Designing an antibody Fv against a NIPSNAP domain-containing protein

A tryptophan on a helix is the landmark of this site, which also takes in neighbouring helices, loops and strands. The target is a NIPSNAP domain-containing protein from Deltaproteobacteria bacterium RBG_16_71_12. Every structure and outcome here is a computed prediction, untested by experiment.

Target sequence: MYLITRTATLKNASITPKALGWAKEIAGYVNKNYPGFDVQVGLEMFGHARVHWSYSAPTLEKLETANAKLIQDQKYWAMIETAKEFWVDGSLKDTIVMVVP

Starting Fv: VH: QVQLKESGPDLVQPSQTLSLTCTVSGFNVSYFWFHWVRQPPGKGLEWVGTLDLFDKTSYNSALKSRLSISRDTSKNQVFLKLSSLETEDTAMYYCTRGLGFFFFLSAMAYWGQGTSVTVSS VL: DIQMTQTTSSLSASLGDRVTFSCRASQDIENRLNWYQQKPDGTVKLLIFYANLLQSGVPSRFSGSGSGTDYSLTIANLEQEDFATYFCQQDDDYPLTFGSGTKLEIK

Predicted structure:
């Protein structure tokens, strides 16, 4: 079992409601159209203005298989395009953790 | 099948502009990060620059003023331009692709075979 | 800039041996560490990403370990094709930087 977290830093405090709305919307799209991810959205409360998307996969192979389908999804890419103004440039990062029994 | 192939001139003169093309197959160039890496003769690997999903570039600071990286989605190609060439720009140049969209890691998952460029008078 | 240090420039080993390559970062890179193999003909491939995750198609005799600033690549049961140069690379922050490489030679 792997836990994946993607983080992105908000450009400023005033964009926060829009960015969170979008973050929830894209997570909802993924959860509806690609069942099994159960993407959760979080806002980091102190010291950093970061939005988190967290989800899990049983194997990296299953994650890669789902990614191959998602990257060809035109609606998903259209949503991604609308959000590029929300984040500090270069702030998108992934963290991958193997869940220990 | 994922493939990347670099092409361009093998011999260029100082002060000229190097233009390299990376032709890709087996995937759509629009959906991935790309990196250019070079290796001077007898030396290690040196990161040249990165082109992200949104065509935002990050460049090696020593090359930044002379460097341009771009893509053409209709041709499935990625480009490197390095102006004001110096003999120190002599190297093997590699085009590389990232892991994929869910992996915002800059691991260079697929490499071209490389193309040798000599900068000499 | 994050400096990546591979202090050993070459290692000698025999077929069937177990070897370990070391890599040190100048700061904590939070497991954002990748390993590459460059064969004598110049071809390069990714072996390990995110410190210990095996790239698709790479034999299980390759493994990665470490955290913080100190990372290692281990090859168990060396085969002829494994005699190559190995580079570590961090992707925690720009500029992306490589170690100087460690050449594995046949004894």
């Amino acid at each position: 079992m792997y836990l994946i977290t993607r983080t992105a830093t908000l450009k400023n405090a005033s964009i926060t409601p829009k960015a969170l709305g979008w973050a929830k919307e894209i997570a909802g799209y993924v959860n509806k159209n690609y069942p099994g991810f159960d993407v959760q959205v979080g806002l980091e409360m102190f010291g950093h203005a970061r939005v988190h998307w967290s989800y899990s996969a049983p194997t990296l192979e299953k994650l890669e298989t789902a990614n191959a389908k998602l990257i060809q999804d035109q609606k998903y890419w259209a949503m991604i395009e609308t959000a590029k103004e929300f984040w500090v440039d270069g702030s998108l990062k992934d963290t991958i953790v193997m869940v220990v029994p | 099948q994922v493939q990347l192939k670099e092409s361009g001139p093998d011999l260029v003169q100082p002060s000229q502009t190097l233009s390299l093309t990376c032709t890709v197959s087996g995937f759509n160039v629009s959906y991935f990060w790309f990196h250019w890496v070079r290796q001077p003769p007898g030396k290690g690997l040196e990161w040249v620059g990165t082109l992200d999903l949104f065509d935002k570039t990050s460049y090696n600071s020593a090359l930044k003023s002379r460097l341009s990286i771009s893509r053409d989605t209709s041709k499935n190609q990625v480009f490197l331009k390095l102006s004001s060439l110096e003999t120190e720009d002599t190297a093997m140049y590699y085009c590389t692709r990232g892991l994929g969209f869910f992996f915002f890691l800059s691991a260079m998952a697929y490499w071209g075979q490389g193309t040798s460029v000599t900068v000499s008078s | 800039d994050i400096q990546m240090t591979q202090t050993t420039s070459s290692l000698s080993a025999s077929l069937g041996d177990r070897v370990t390559f070391s890599c040190r970062a100048s700061q904590d890179i939070e497991n954002r560490l990748n390993w590459y193999q460059q064969k004598p003909d110049g071809t390069v491939k990714l072996l390990i990403f995110y410190a210990n995750l095996l790239q698709s198609g790479v034999p299980s005799r390759f493994s990665g370990s470490g955290s913080g600033t100190d990372y290692s690549l281990t090859i168990a049961n060396l085969e002829q094709e494994d005699f190559a140069t190995y580079f570590c690379q961090q992707d925690d922050d720009y500029p992306l930087t490589f170690g100087s490489g460690t050449k594995l030679e046949i004894k």

Numbering runs sequentially along each chain, without an antibody numbering scheme. Binder residues are marked heavy-chain or light-chain, and the rest belong to the target. Each step edits the best design so far and is compared with it.

Step 1. Problem: Heavy-chain Y31 rests against the target's I71 and that tryptophan, W77, while heavy-chain F102 meets L63. Should we expect heavy-chain Y31→L/F102→M to leave binding intact, or change it? Solution: Change it, for the worse, in the prediction. The variant cannot be placed reliably on the target. Both replacements are hydrophobic, but may cover these helical residues less well than rings do.

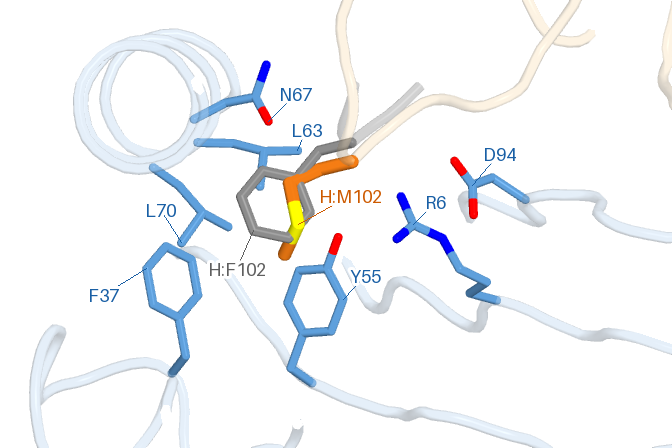
Heavy-chain F102→M near target Y55, L63 and N67, with the old side chain gray, the new one orange and target residues blue. These views use one predicted model apiece and draw its polar contacts as dashes; the text follows the consensus of the predictions, so the two can differ.

Step 2. Problem: Heavy-chain G100 grazes target N67, and light-chain D92 forms a salt bridge and a backbone hydrogen bond with K93. Is heavy-chain G100→H/light-chain D92→Y likely to strengthen binding? Solution: No, it probably weakens it. No dependable pose emerges. Tyrosine cannot keep the salt bridge, and histidine may crowd the CDR-H3 loop.

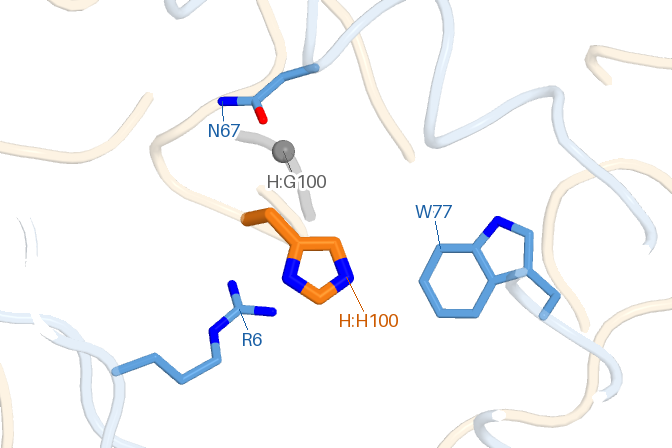
Heavy-chain G100→H with target R6, N67 and W77.

Step 3. Problem: Heavy-chain Y31 covers target I71 and W77. Light-chain Y50 lies against T95 and I96, hydrogen-bonding to the I96 backbone. How would heavy-chain Y31→D/light-chain Y50→W change the interaction? Solution: It is predicted to weaken it, leaving the pose uncertain. Aspartate plausibly suits a hydrophobic patch poorly, and tryptophan lacks the bonding hydroxyl.

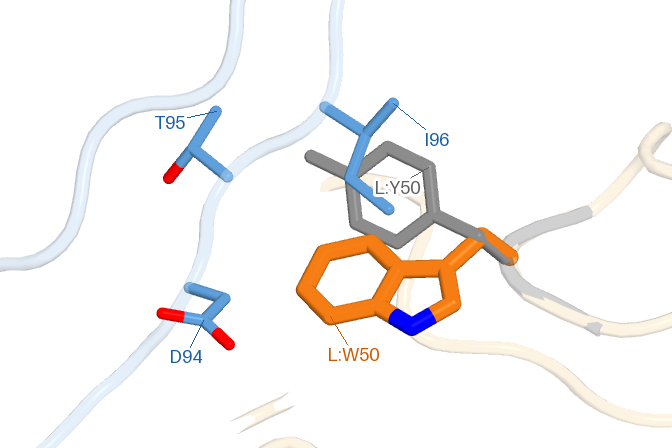
Light-chain Y50→W, laid onto the earlier pose, beside target D94, T95 and I96.

Step 4. Problem: Heavy-chain F104 contacts target R6, L92, K93 and D94, its backbone hydrogen-bonding to D94. Light-chain D92 pairs with K93. Is predicted binding better after heavy-chain F104→Y/light-chain D92→I, or not? Solution: It is worse, with no trustworthy placement. The charge pair is removed again, though the added hydroxyl could also be responsible.

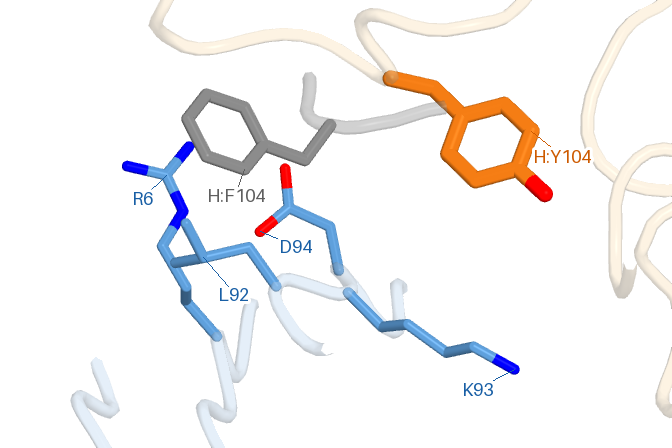
Heavy-chain F104→Y, laid onto the earlier pose, among target R6, L92, K93 and D94.

Step 5. Problem: Heavy-chain Y31 sits on the target's I71 and W77, and heavy-chain F104 by its strands. If heavy-chain Y31→I/F104→N were made, would binding suffer? Solution: Yes, it is expected to, and the docking is unresolved. Isoleucine stays hydrophobic, whereas small, polar asparagine probably cannot replace a ring against target L92.

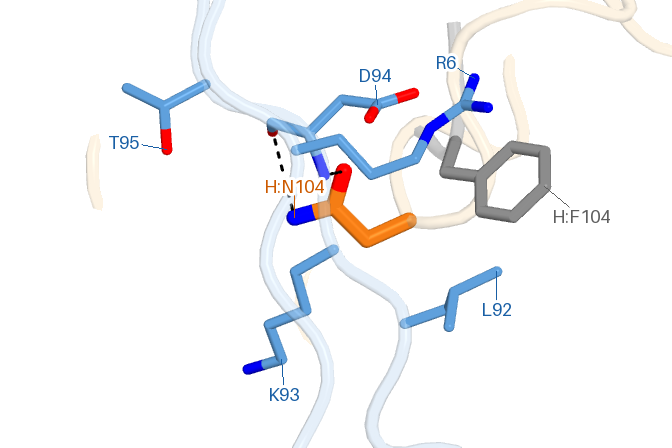
Heavy-chain F104→N near target R6, L92, K93 and D94.

Step 6. Problem: Heavy-chain F101 leans on target N67, and heavy-chain F104 on R6 and L92 through D94. Should we expect heavy-chain F101→L/F104→H to preserve binding, or change it? Solution: Change it, for the worse, as modelled. No clear arrangement results. Leucine gives up a flat face and histidine is smaller and more polar, so either could loosen CDR-H3's fit.

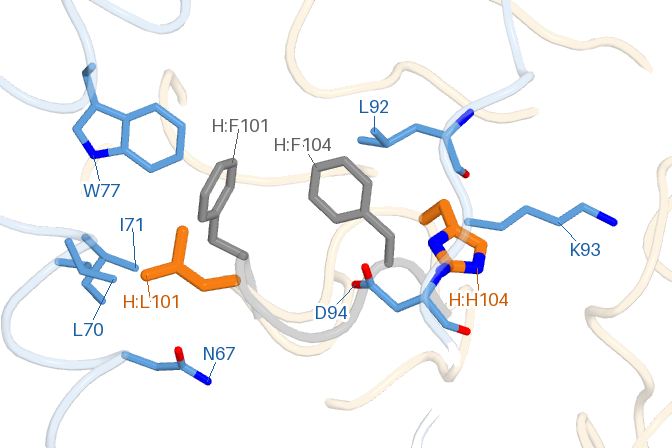
Heavy-chain F101→L/F104→H with target N67, I71, W77, L92 and D94.

Step 7. Problem: Heavy-chain F103 only brushes target R6 and D94, which heavy-chain F104 contacts fully. Is heavy-chain F103→Y/F104→N likely to strengthen binding? Solution: No, it probably weakens it, and the pose is doubtful. Asparagine is shared with step 5, which casts suspicion on it without isolating it.

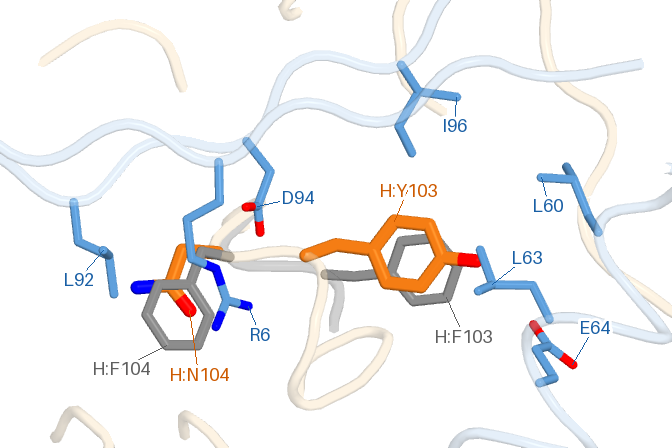
Heavy-chain F103→Y/F104→N near target R6, L63, L92 and D94.

Step 8. Problem: Heavy-chain F54 lies against the target's helical I80 and K84, and heavy-chain F104 against its strands. How would heavy-chain F54→I/F104→Y change the interaction? Solution: It would weaken it, the prediction says, with no settled pose. Isoleucine may reach the helix less well, and tyrosine, as in step 4, may bring an unwelcome hydroxyl.

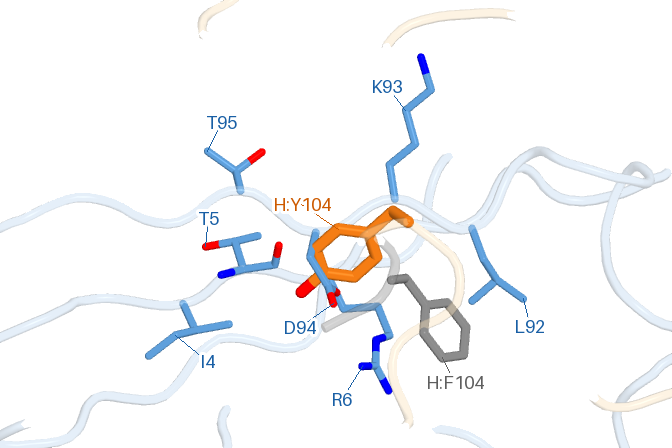
Heavy-chain F104→Y, laid onto the earlier pose, beside target R6, L92, K93 and D94.

Step 9. Problem: Heavy-chain F103 skims target R6 and D94, while light-chain Y50 holds T95 and I96. Is computed binding better after heavy-chain F103→H/light-chain Y50→I, or not? Solution: It is worse, and the placement is unreliable. Isoleucine cannot make tyrosine's hydrogen bond to the target backbone, a plausible cost, while histidine's share is unknown.

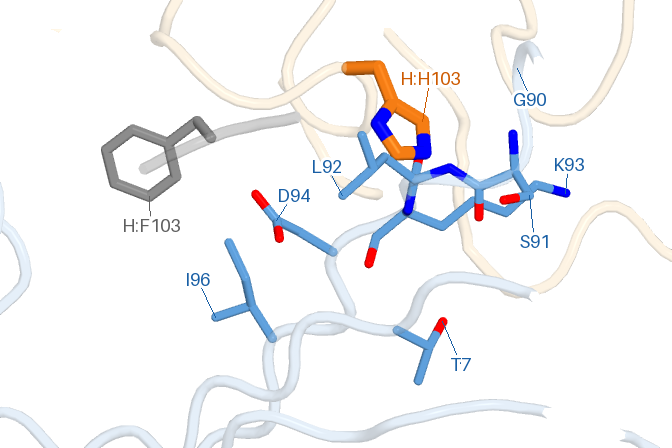
Heavy-chain F103→H, laid onto the earlier pose, near target L92, K93, D94 and I96.

Step 10. Problem: Heavy-chain F54 touches target I80 and K84, and heavy-chain K56 forms a salt bridge with D89. If heavy-chain F54→W/K56→S were made, would binding suffer? Solution: No, predicted binding actually improves, and both edits carry forward. The tryptophan reaches target A83, K84, W87 and L92, and the serine hydrogen-bonds to D89. The pose shifts: heavy-chain F104 leaves R6 and L92, heavy-chain F102 gains a backbone hydrogen bond to target Y55, and heavy-chain D52 nears the like-charged D89. The larger ring probably fills the space between helix and loop better, though neither edit is tested alone.

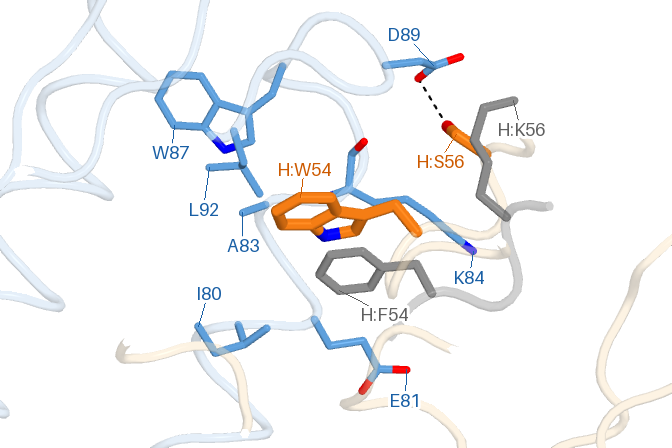
Heavy-chain F54→W/K56→S among target A83, K84, W87, D89 and L92.

Step 11. Problem: Heavy-chain L105 grazes target R6, L92 and D94. Light-chain R32 hydrogen-bonds to T95 and the D94 backbone, despite the positive K93 nearby. Should we expect heavy-chain L105→F/light-chain R32→N to leave binding intact, or change it? Solution: Change it, and far for the worse, by prediction. No credible pose remains. Asparagine may be too short for arginine's bonds, and phenylalanine may crowd the strand.

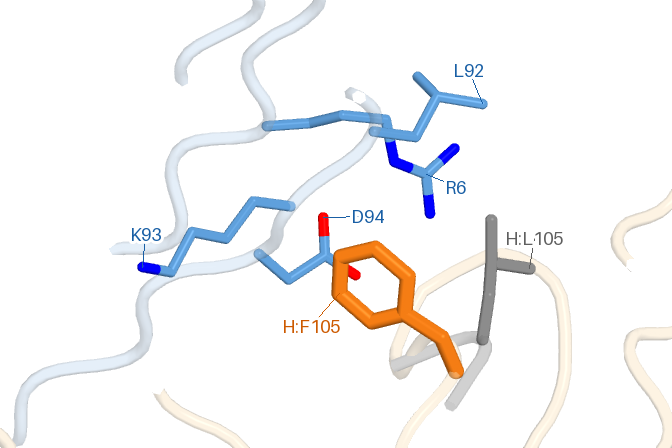
Heavy-chain L105→F beside target R6, L92, K93 and D94.

Step 12. Problem: Heavy-chain F32 touches target I71, and light-chain Y50 engages T95 and I96. Is heavy-chain F32→M/light-chain Y50→V likely to strengthen binding? Solution: No, it probably weakens it. Methionine keeps I71, but valine touches only I96 and loses the hydrogen bond. Heavy-chain F101 also lets go of target I80, and heavy-chain F102 of Y55. The missing tyrosine is a likely cause, consistent with steps 3 and 9.

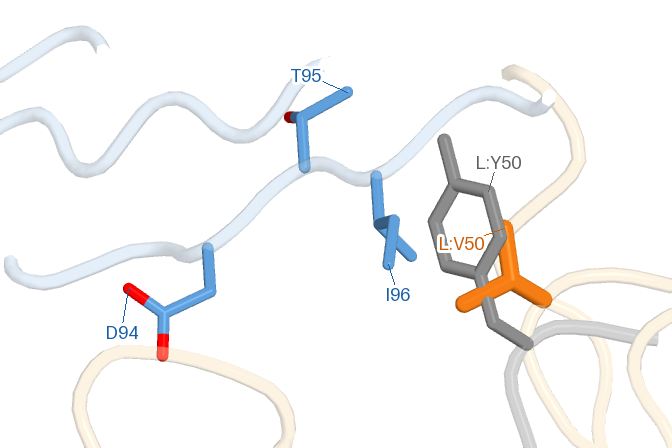
Light-chain Y50→V with target D94, T95 and I96.

Step 13. Problem: Heavy-chain W54 contacts target A83, K84, W87 and L92. Heavy-chain F104 now meets I96, its backbone still bonded to D94. How would heavy-chain W54→F/F104→G change the interaction? Solution: It is expected to weaken it, and the pose becomes uncertain. Shrinking one ring and removing another probably sacrifices buried surface, and glycine may make the loop floppier.

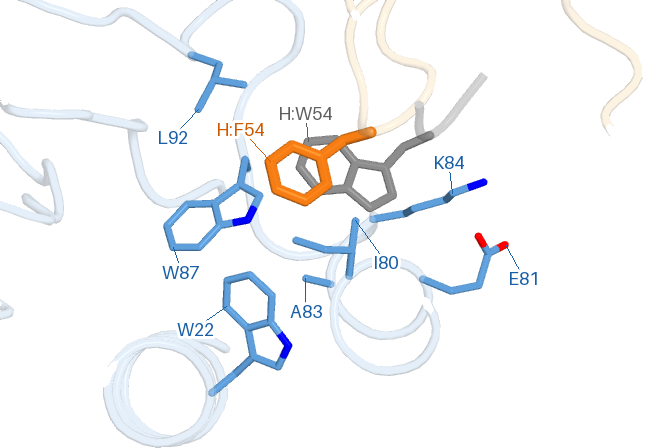
Heavy-chain W54→F among target I80, A83, K84, W87 and L92.

Step 14. Problem: Heavy-chain S56 hydrogen-bonds to target D89, while light-chain L54 has no lasting target contact. Is modelled binding better after heavy-chain S56→D/light-chain L54→N, or not? Solution: It is worse. The asparagine also stays clear of the target, but the aspartate sits against D89 without the hydrogen bond. Repulsion between the two acids is the likeliest explanation.

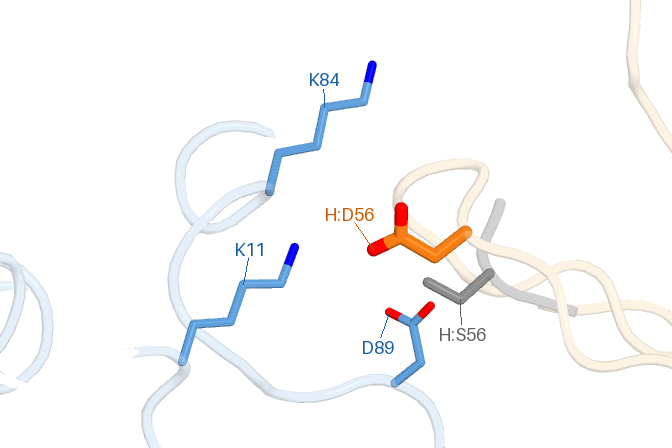
Heavy-chain S56→D near target K11, K84 and D89.

Step 15. Problem: Heavy-chain Y31 now touches only target W77, and light-chain L53 contacts L60 and I96. If heavy-chain Y31→I/light-chain L53→I were made, would binding suffer? Solution: No, it is predicted to hold about steady, and the best design so far stays. The heavy-chain isoleucine adds I71, while the light-chain one loses L60. These may offset each other, and heavy-chain position 31 apparently needs no ring in this pose.

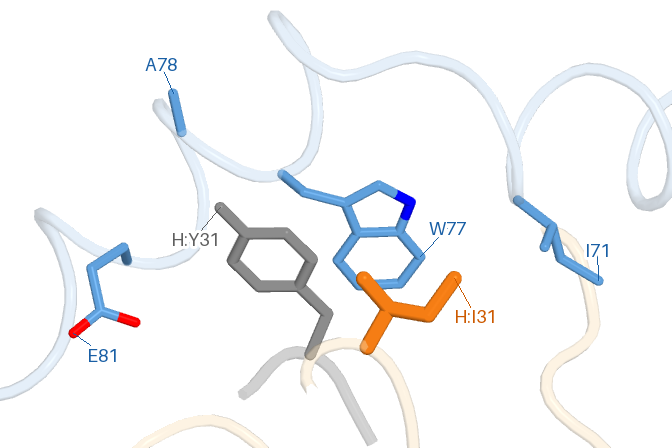
Heavy-chain Y31→I beside target I71 and W77.

Step 16. Problem: Heavy-chain Y31 rests on target W77, and heavy-chain L53 hardly reaches I80. Should we expect heavy-chain Y31→K/L53→F to leave binding intact, or change it? Solution: Change it, for the better, in the prediction, so both edits are kept. Lysine lies along target I71 and W77, and phenylalanine meets W77 and I80. Heavy-chain F104 regains R6 and L92, heavy-chain L105 settles against D94, and heavy-chain D52 no longer crowds D89. Lysine's hydrocarbon stem and the new ring plausibly enclose W77 together.

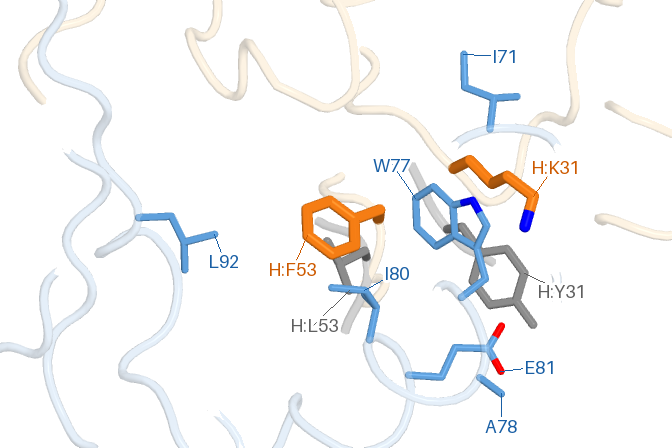
Heavy-chain Y31→K/L53→F around target I71, W77 and I80.

Step 17. Problem: Heavy-chain W54 nestles among target I80, A83, K84, W87 and L92, hydrogen-bonding to the I80 backbone and, through its own backbone, to K84. Light-chain L53 touches L60 and I96. Is heavy-chain W54→E/light-chain L53→W likely to strengthen binding? Solution: No, it probably weakens it greatly, leaving no convincing pose. Glutamate would put a charge in a largely hydrophobic pocket, and the light-chain tryptophan may be too bulky.

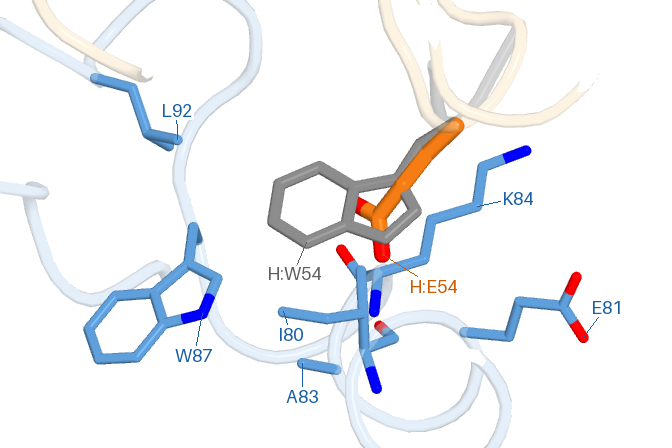
Heavy-chain W54→E, laid onto the earlier pose, among target I80, A83, K84, W87 and L92.

Step 18. Problem: Heavy-chain S30 and S58 make no persistent target contact. How would heavy-chain S30→K/S58→M change the interaction? Solution: It is predicted to strengthen it, and both edits are kept. Lysine rests on target W77 and forms a salt bridge with E81, while methionine covers D89 and G90. Heavy-chain K31 gains a hydrogen bond to the I71 backbone, heavy-chain W33 reaches L92, and heavy-chain F104 bonds backbone to backbone with D94, although light-chain L53 loses I96. Longer side chains seem to extend the interface's rim.

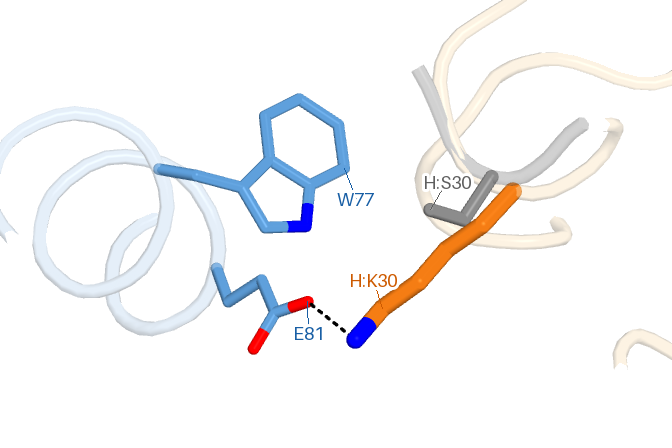
Heavy-chain S30→K with target W77 and E81.

The best design overall carries heavy-chain S30→K/Y31→K/L53→F/F54→W/K56→S/S58→M and the original light chain. Its predicted binding is far better than the start's, and its interface is confidently modelled.

Final Fv: VH: QVQLKESGPDLVQPSQTLSLTCTVSGFNVKKFWFHWVRQPPGKGLEWVGTLDFWDSTMYNSALKSRLSISRDTSKNQVFLKLSSLETEDTAMYYCTRGLGFFFFLSAMAYWGQGTSVTVSS VL: DIQMTQTTSSLSASLGDRVTFSCRASQDIENRLNWYQQKPDGTVKLLIFYANLLQSGVPSRFSGSGSGTDYSLTIANLEQEDFATYFCQQDDDYPLTFGSGTKLEIK

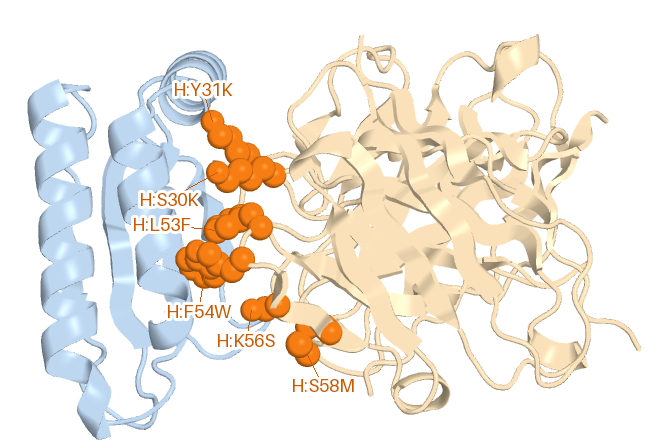
The whole final complex, target pale blue and binder pale orange, with side chains that differ from the start as orange spheres.

What does this target want? On its helices, the predictions favor broad hydrophobic cover: heavy-chain F53 and F101 against W77 and I80, heavy-chain F102 against L63 and N67, and heavy-chain W54 in the pocket bounded by I80, A83, K84, W87 and L92. At the rim they favor long side chains, with heavy-chain K30 and K31 alongside W77, the former pairing with E81, and heavy-chain M58 over the target loop. Beside D89, they favor a neutral hydrogen-bonding group such as heavy-chain S56.

Along the target strand from K93 to I96, they favor keeping heavy-chain F104's ring and backbone bonds, light-chain Y50's hydroxyl, light-chain R32's reach and light-chain D92's negative charge. Because edits come in pairs, these individual preferences remain inferences. The predictions argue against an acid facing D89, a smaller or charged residue in the tryptophan's pocket, and replacing the residues that hold that strand.